# Tuning a minibinder against a Streptomyces decarboxylase

The target is 2-oxo-4-hydroxy-4-carboxy-5-ureidoimidazoline decarboxylase from Streptomyces. Its site is largely helical, with an alanine-rich patch bordered by larger polar and hydrophobic side chains. None of these binders has been made or assayed, so every structure and outcome is a prediction.

Target sequence: MPSTRIPEQGHAAPEGLERFNGKTETAARHLLARCLRNPRWAVRMAAHRPYPDLASLLAASDEAAYDLSPDELLHAVREECRLLRTDDLALAFLAADDPTAAPPAPGAGSGLWSEQQLRVVRSMPRAARTAVRAAWVAYEQKFGHGFVLSLEGVDPEDALNHLLSTVRDRLALAPEDERVLAAEELRQLARERLTRLIRSDRAGDFDPGCAEFPPFAPPLGLPV

Starting binder: MENYKKVELIFIEYKGELYILMILIDEDGDTSLEVVYFDNLDEVDEELKERVLEEYERRKANQ

Folding the sequences together gives this model.
């Protein structure tokens, strides 16, 4: 097997992690809110700084997320899905259905999905995008919250089939079983976002993973 | 259709394959989703197959 991949450092990138560890409590919580939309998780994560490496950061993320109640996790799922409705993917779906619609505002949205995953879905033909939107609407109508799925490790050429088959399989679940899977997806997304946060180069205020999407819009404030 | 309150069909041509997303809502309001290749329509019940073929012909007529 060719091993031409230049490994990342054998531990977390020191500069990204040091920058995160050195942020003020308020600045750290702001960044953490972009990784998981729950203030108690963000407070606990910020309070346990400094983290010695990425593995410790990710372990703390999982532990803090497991401490959240089912209601807190459900609210976090709903916040992620609210932000998806305002991100580039949701706005692109609307624009694709009405050619006279205003284009999406620059900087709108937040990263339920990575930039790569959003790029893959946005590059799909209109029929495929329509199918994803219809499946997502059906899911939300059944469970009262939107569909959360990490596409980490999924080949972009398989993404449509993976999305549709996952929606199909979850639609067959009882609501309590579906909530367990949704919570697992949120934890996975948080890990992905935290990894991007600390592996960013020094070029910006924020890591390329989250910085490649606009900052979170304020929550819509809609009741649950 | 006798078992379904709503059937929504979405035709997907992707990577050289034609398949159909079916969003099915039964009389109890339960939602399910099926994906079938157009060439495999024999795998769905006859009334869903007839609905797919009717919609397929309607879409071809409107192209």
């Amino acid at each position: 097997m060719p091993s031409t991949r230049i490994p990342e450092q054998g531990h977390a990138a020191p500069e990204g992690l040091e920058r995160f560890n050195g942020k003020t409590e308020t600045a750290a919580r702001h960044l953490l809110a972009r990784c998981l939309r729950n203030p108690r998780w963000a407070v606990r994560m910020a309070a346990h700084r400094p983290y010695p490496d990425l593995a410790s950061l990710l372990a703390a993320s999982d532990e803090a997320a497991y401490d959240l109640s089912p209601d807190e996790l459900l609210h976090a799922v709903r916040e992620e899905c609210r932000l998806l409705r305002t991100d580039d993917l949701a706005l692109a779906f609307l624009a694709a259905d009405d050619p006279t619609a205003a284009p999406p505002a620059p900087g709108a949205g937040s990263g339920l999905w990575s930039e790569q995953q959003l790029r893959v879905v946005r590059s799909m033909p209109r029929a495929a995008r329509t199918a994803v939107r219809a499946a997502w609407v059906a899911y939300e109508q059944k469970f009262g919250h939107g569909f959360v799925l990490s596409l980490e490790g999924v080949d972009p050429e398989d993404a449509l089939n993976h999305l549709l088959s996952t929606v199909r399989d979850r639609l067959a679940l009882a609501p309590e079983d579906e909530r367990v899977l949704a919570a697992e997806e949120l934890r996975q997304l948080a890990r992905e976002r935290l990894t991007r946060l600390i592996r960013s180069d020094r070029a910006g205020d924020f890591d390329p993973g989250c910085a490649e999407f606009p900052p979170f819009a304020p929550p819509l404030g809609l009741p649950v | 259709m006798e078992n379904y309150k709503k059937v929504e069909l979405i035709f997907i041509e992707y990577k050289g394959e034609l398949y159909i997303l079916m969003i099915l809502i039964d009389e109890d309001g339960d939602t399910s989703l099926e994906v079938v290749y157009f060439d495999n329509l024999d795998e769905v019940d006859e009334e869903l197959k007839e609905r797919v073929l009717e919609e397929y012909e309607r879409r071809k007529a409107n192209q």

The 63-residue binder presents three β-strands to the site, and residues numbered above 100 here belong to the target. Each variant is built on the incumbent, the best design so far, and compared with it.

## The first and third strands

Y14E + D30N + E34P sharply underperforms the starting design in silico. No reliable pose emerges. Binder Tyr14 had rested on target Pro125 and Leu160, a greasy spot ill suited to glutamate, and Asp30 had formed a salt bridge with Lys142, which neutral asparagine cannot. Proline also removes a backbone hydrogen-bond donor from the third strand. Any of these could be responsible.

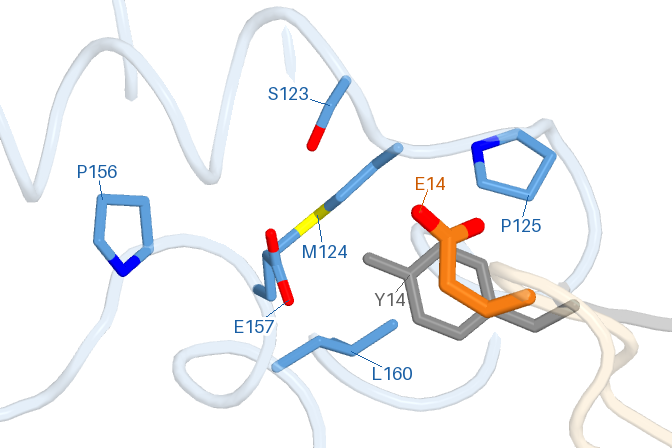
Y14E near target Pro125 and Leu160, with the old side chain gray, the new one orange and target residues blue. These views use one predicted model apiece and draw its polar contacts as dashes; the text goes by what most predictions agree on, which may be fewer bonds.

With D30E + V35Y, computed binding goes up, and this variant becomes the incumbent. Val35 touched only Leu164, whereas tyrosine lies across Asn161, Leu164 and Ser165, hydrogen-bonds to Asn161 and makes a backbone bond to Arg168. A ring with a polar tip suits this mixed surface. Glu30 only grazes Lys142, and Thr31 loses its backbone bond there, so Tyr35 is the likelier source of the gain.

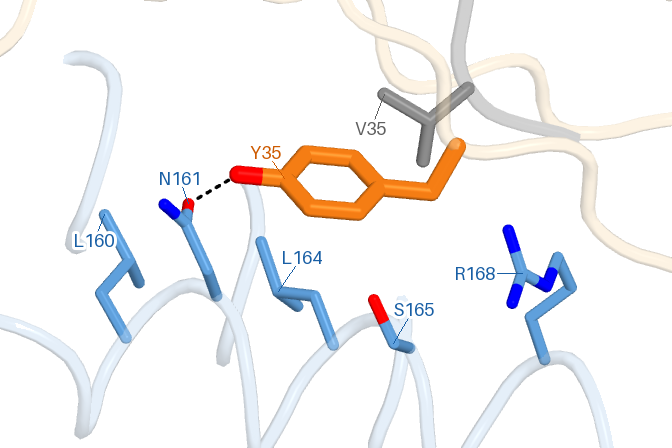
V35Y beside target Asn161, Leu164, Ser165 and Arg168.

I10L + Y14W + T31I is superior by the score and is carried forward. Leu10 adds Ala134 to the contacts with Thr130 and Ala131. Trp14 extends from Pro125 and Leu160 to Met124 and hydrogen-bonds to the Glu157 backbone. Ile31 trades Ala138 for Gln141 and Lys142, restoring the backbone bond, while Glu30 gains a salt bridge to Lys142. Broader nonpolar coverage plausibly helps, though the credit cannot be divided.

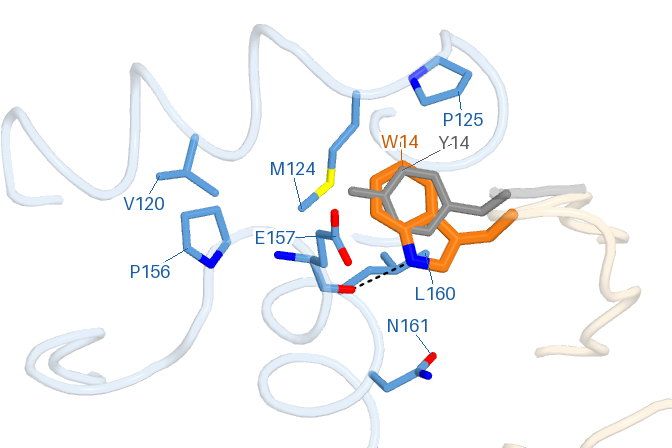
Y14W among target Met124, Pro125, Glu157 and Leu160.

## The loop and the helix from Glu157 to Leu171

K15R + Y19L + I23G is far inferior by the score. The model finds no convincing placement. Arginine retains the charge that paired binder Lys15 with Glu157, but leucine cannot replace Tyr19's hydrogen bond to Asn161. Glycine removes the side chain that covered Ala134 and may loosen the second strand.

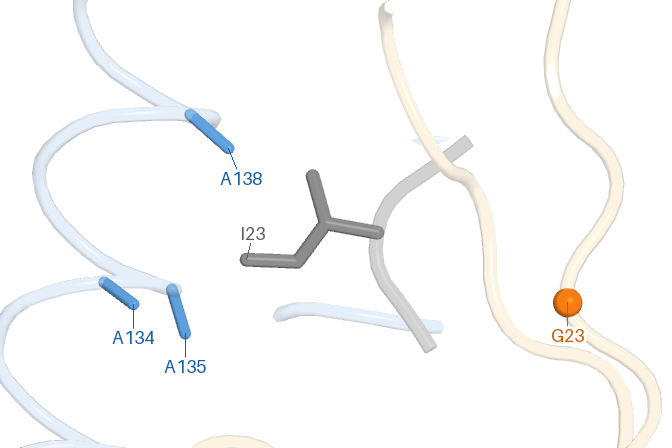
I23G near target Ala134, Ala135 and Ala138, with the variant overlaid on the incumbent's pose.

K15V + Y35K is predicted to weaken binding greatly. Val15 gives up the salt bridge and hardly reaches Glu157. Lys35 keeps only Leu164, losing the bonds to Asn161 and Arg168, and it brings a positive charge near that arginine. Both losses probably count.

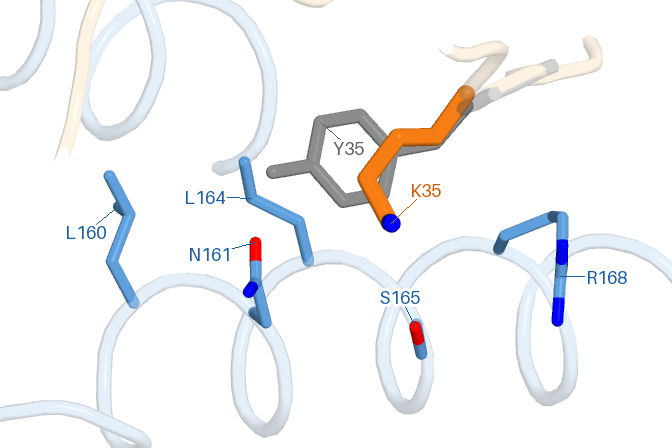
Y35K beside target Asn161, Leu164 and Arg168.

## The alanine patch and its borders

Computed binding goes down steeply with L10I + F11V + I31L. Ile10 no longer reaches Ala134, and Leu31 shifts its packing from Lys142 to Ala138 while keeping the backbone bond. Position 11 merely brushes Ala127 either way. These modest changes do not explain so large a drop.

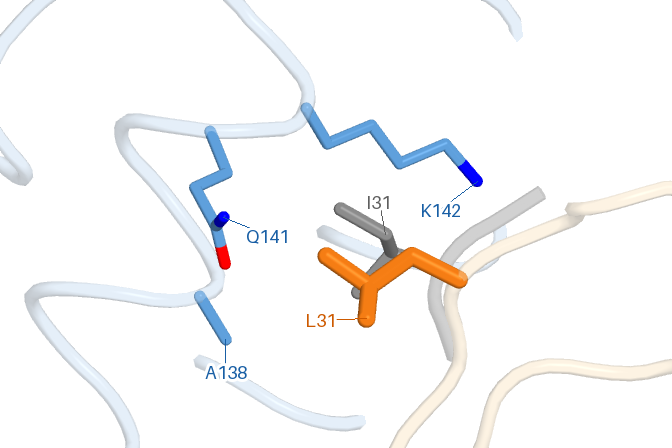
I31L near target Ala138, Gln141 and Lys142.

L33A outperforms the incumbent in silico and replaces it. Leucine had touched Ala135, Val167, Arg168 and Leu171, and alanine keeps only Arg168. However, binder Tyr35 now packs against Ser165 and Arg168 as well, and Ile23 moves from Ala134 to Ala138. The smaller side chain may let the third strand settle against the helix, so that its neighbors fit better.

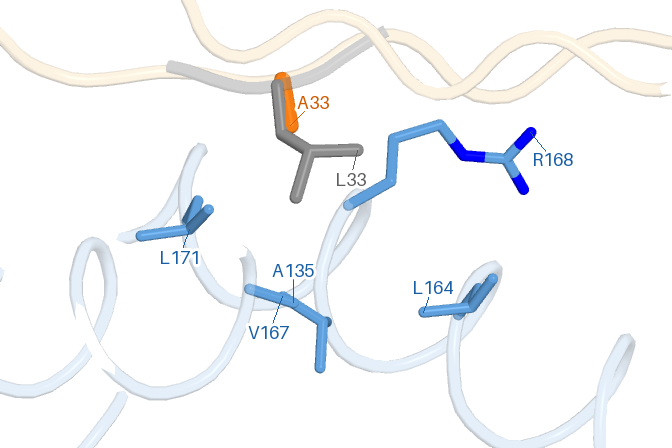
L33A facing target Ala135, Val167, Arg168 and Leu171.

L10M + F11P + I23V underperforms by a wide margin in silico. It yields no dependable complex. Binder Leu10 and Ile23 had covered the alanine patch, and their replacements remain hydrophobic. Position 11 scarcely met the target, but proline there could disrupt the first strand, making it a natural suspect.

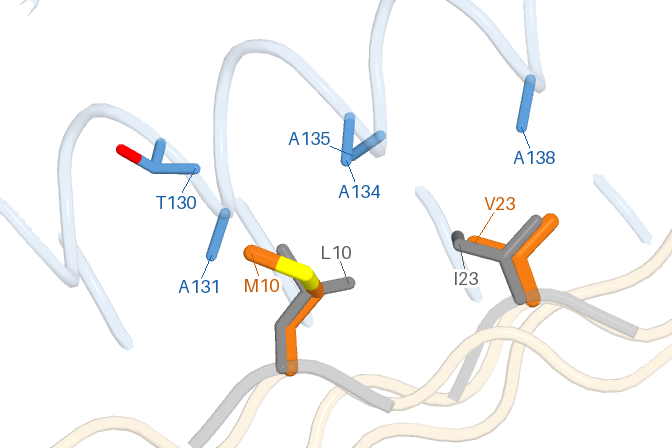
L10M and I23V over target Thr130, Ala131, Ala134 and Ala138.

For I31Q, computed binding goes down. Glutamine keeps the packing and backbone bond at Lys142, reaches Ala138 and exchanges packing on Gln141 for a hydrogen bond. An exposed hydrogen bond competes with water, and it may not repay the loss of isoleucine's nonpolar surface.

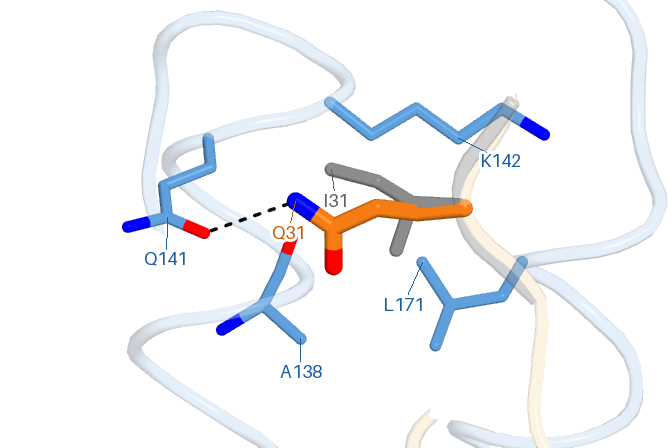
I31Q beside target Ala138, Gln141 and Lys142.

E8T + I23L + E30D leaves predicted binding essentially unchanged, so the incumbent stays. Thr8 drops a marginal contact with Ala134, Leu23 spreads from Ala138 onto Ala134 and Ala135, and Asp30 preserves the salt bridge to Lys142. Either acid appears to serve, and the wider coverage brings no net gain.

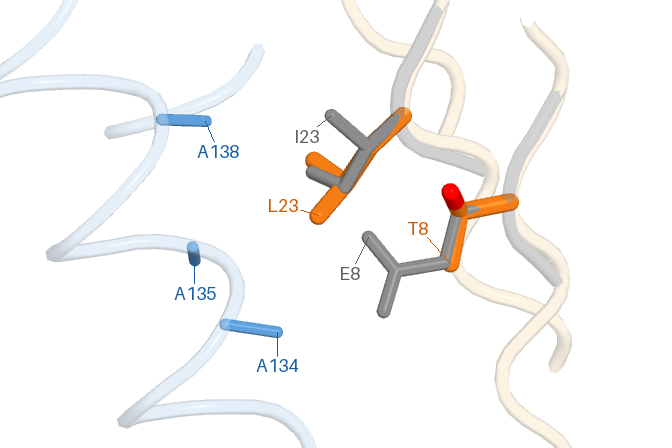
I23L and E8T near target Ala134, Ala135 and Ala138.

## Across the binding face

W14Y + L21W + I31Y is predicted to weaken binding severely. Tyr14 loses the tryptophan's contacts with Ser123 and Met124. Trp21 reaches beyond Ala131 to Ala135, Leu164, Val167 and Arg168, yet Tyr31 lacks the backbone bond to Lys142 and Leu10 leaves Ala134. The added bulk may prop the sheet away from the target.

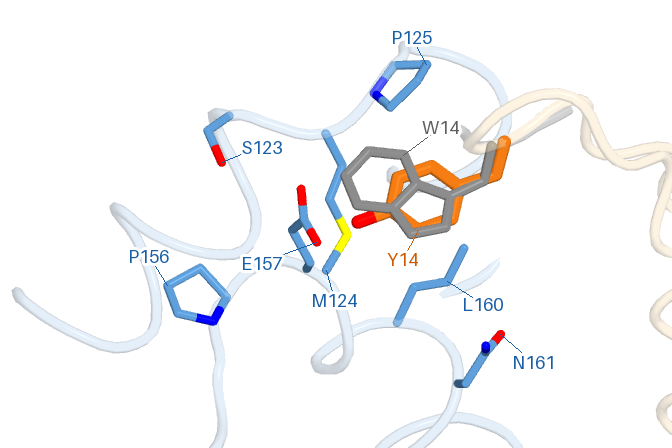
W14Y near target Ser123, Met124, Pro125 and Leu160.

By the score, I31T + A33I + Y35V is markedly inferior. Thr31 retreats to Ala138, and Val35 holds only Leu164, giving up the hydrogen bonds at both positions. Binder Tyr19 also loses its bond to Asn161, and Leu10 slips off Ala134. Ile33 adds Val167 and Leu171, which evidently does not compensate.

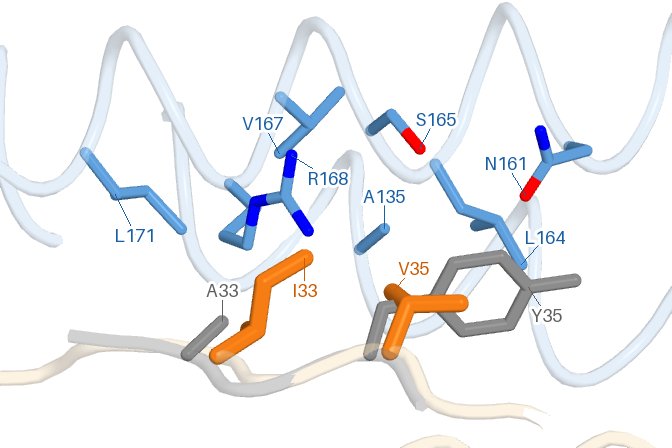
Y35V and A33I along target Asn161, Leu164, Val167, Arg168 and Leu171.

E13W + I31L performs on a par with the incumbent in silico and is not kept. Position 13 just skims Pro125 with either side chain. Leu31 retains isoleucine's contacts and adds Ala138 and Leu171. This tolerance suggests that L10I or F11V drove the drop in the earlier I31L variant, although that design still carried Leu33.

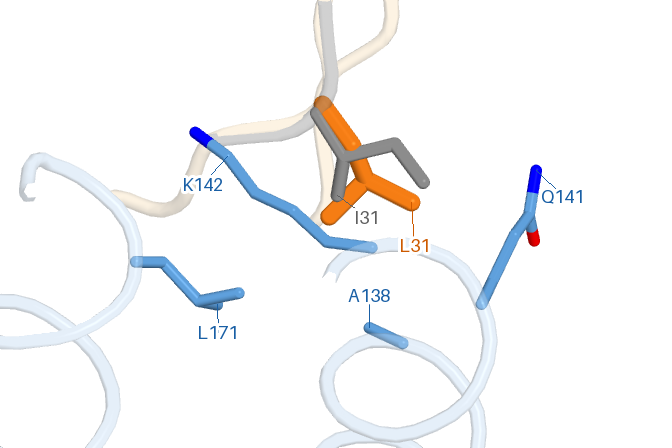
I31L among target Ala138, Gln141, Lys142 and Leu171.

Computed binding holds about level with I12F + Y19R + S32T, and the incumbent remains. Phe12 adds Ala127, Leu160 and Leu164 to its contacts with Ala128 and Ala131. Arg19 keeps the hydrogen bond to Asn161 but not the packing, while position 32 stays barely in reach of Leu171. Gains and losses may cancel, or each may be small.

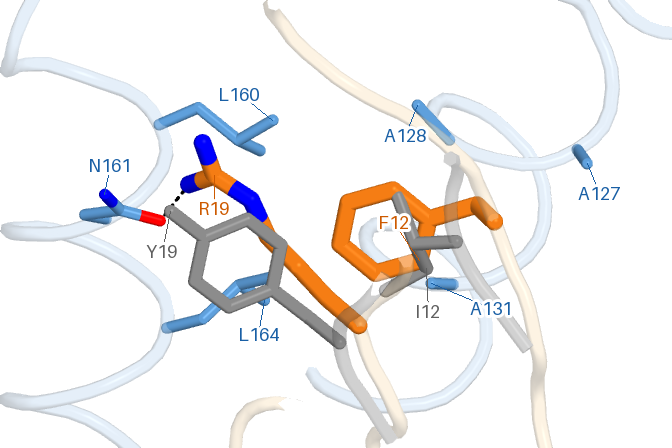
I12F and Y19R near target Ala128, Ala131, Leu160, Asn161 and Leu164.

## The third strand at Arg168

E13K + A33P is far inferior by the score. No trustworthy pose is found. Binder Glu13 had little contact, whereas Ala33 sat against Arg168. Proline is compact but distorts strands, which may matter here, although the charge reversal at position 13 cannot be excluded.

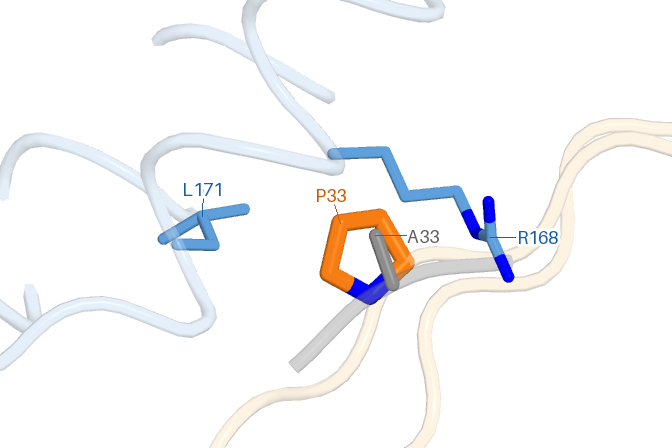
A33P beside target Arg168 and Leu171.

With Y19K + E34F, computed binding falls sharply. The binder's position becomes uncertain. Lysine removes the ring that packed on Asn161, and phenylalanine replaces an acid lying at the fringe of Arg168. Since arginine was tolerated at position 19, E34F may be the larger problem, but the contacts cannot settle this.

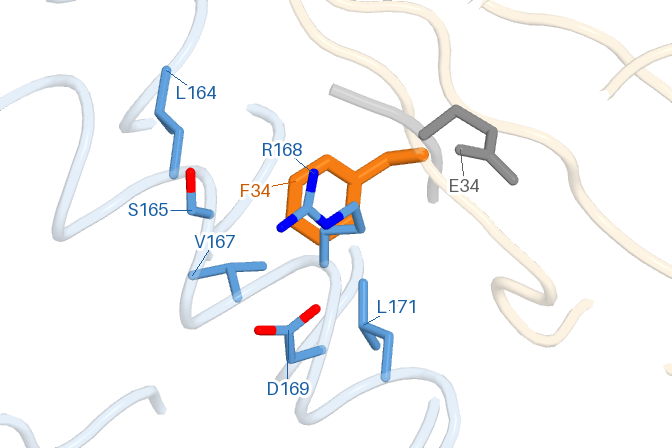
E34F near target Ser165, Arg168 and Asp169, with the variant overlaid on the incumbent's pose.

A33Y heavily underperforms in silico. This substitution alone leaves no credible pose. Where alanine fitted against Arg168, a rigid ring probably has too little room, consistent with the earlier gain from shortening leucine.

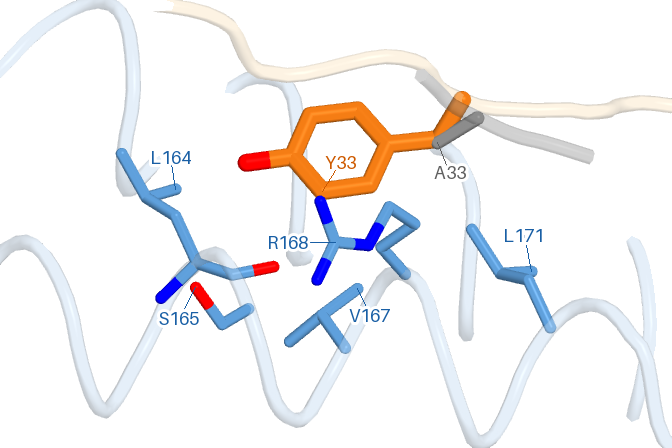
A33Y facing target Leu164, Val167, Arg168 and Leu171.

## The interface as a whole

The best design carries I10L + Y14W + D30E + T31I + L33A + V35Y. It is far superior to the start by the score, and its interface is modelled with confidence.

Final binder: MENYKKVELLFIEWKGELYILMILIDEDGEISAEYVYFDNLDEVDEELKERVLEEYERRKANQ

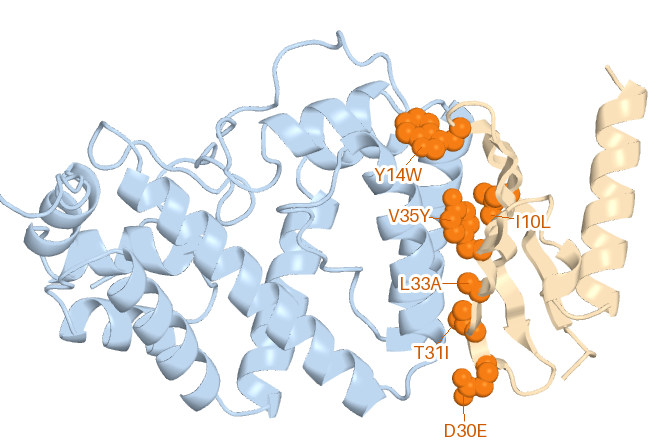
The final complex, with the target pale blue, the binder pale orange and side chains that differ from the start as orange spheres.

The predictions favor a sheet that lays aliphatic side chains, binder Leu10, Ile12, Leu21 and Ile23, over the target's alanine patch. Large aromatics suit the border: Trp14 covers Ser123 to Pro125 and Leu160, while Tyr35 spans Asn161 to Arg168. Both Tyr35 and Tyr19 hydrogen-bond to Asn161. At Lys142, the models favor an acid at position 30 and an aliphatic residue at 31 that preserves the backbone bond.

Position 33 does best as alanine, and single substitutions argue against bulk there and against glutamine at 31. Combined variants also caution against prolines in the strands, glycine at 23 and removing Tyr35. On this target, extra contacts alone do not reliably improve predicted binding, and a small side chain that lets its neighbors settle can be worth more.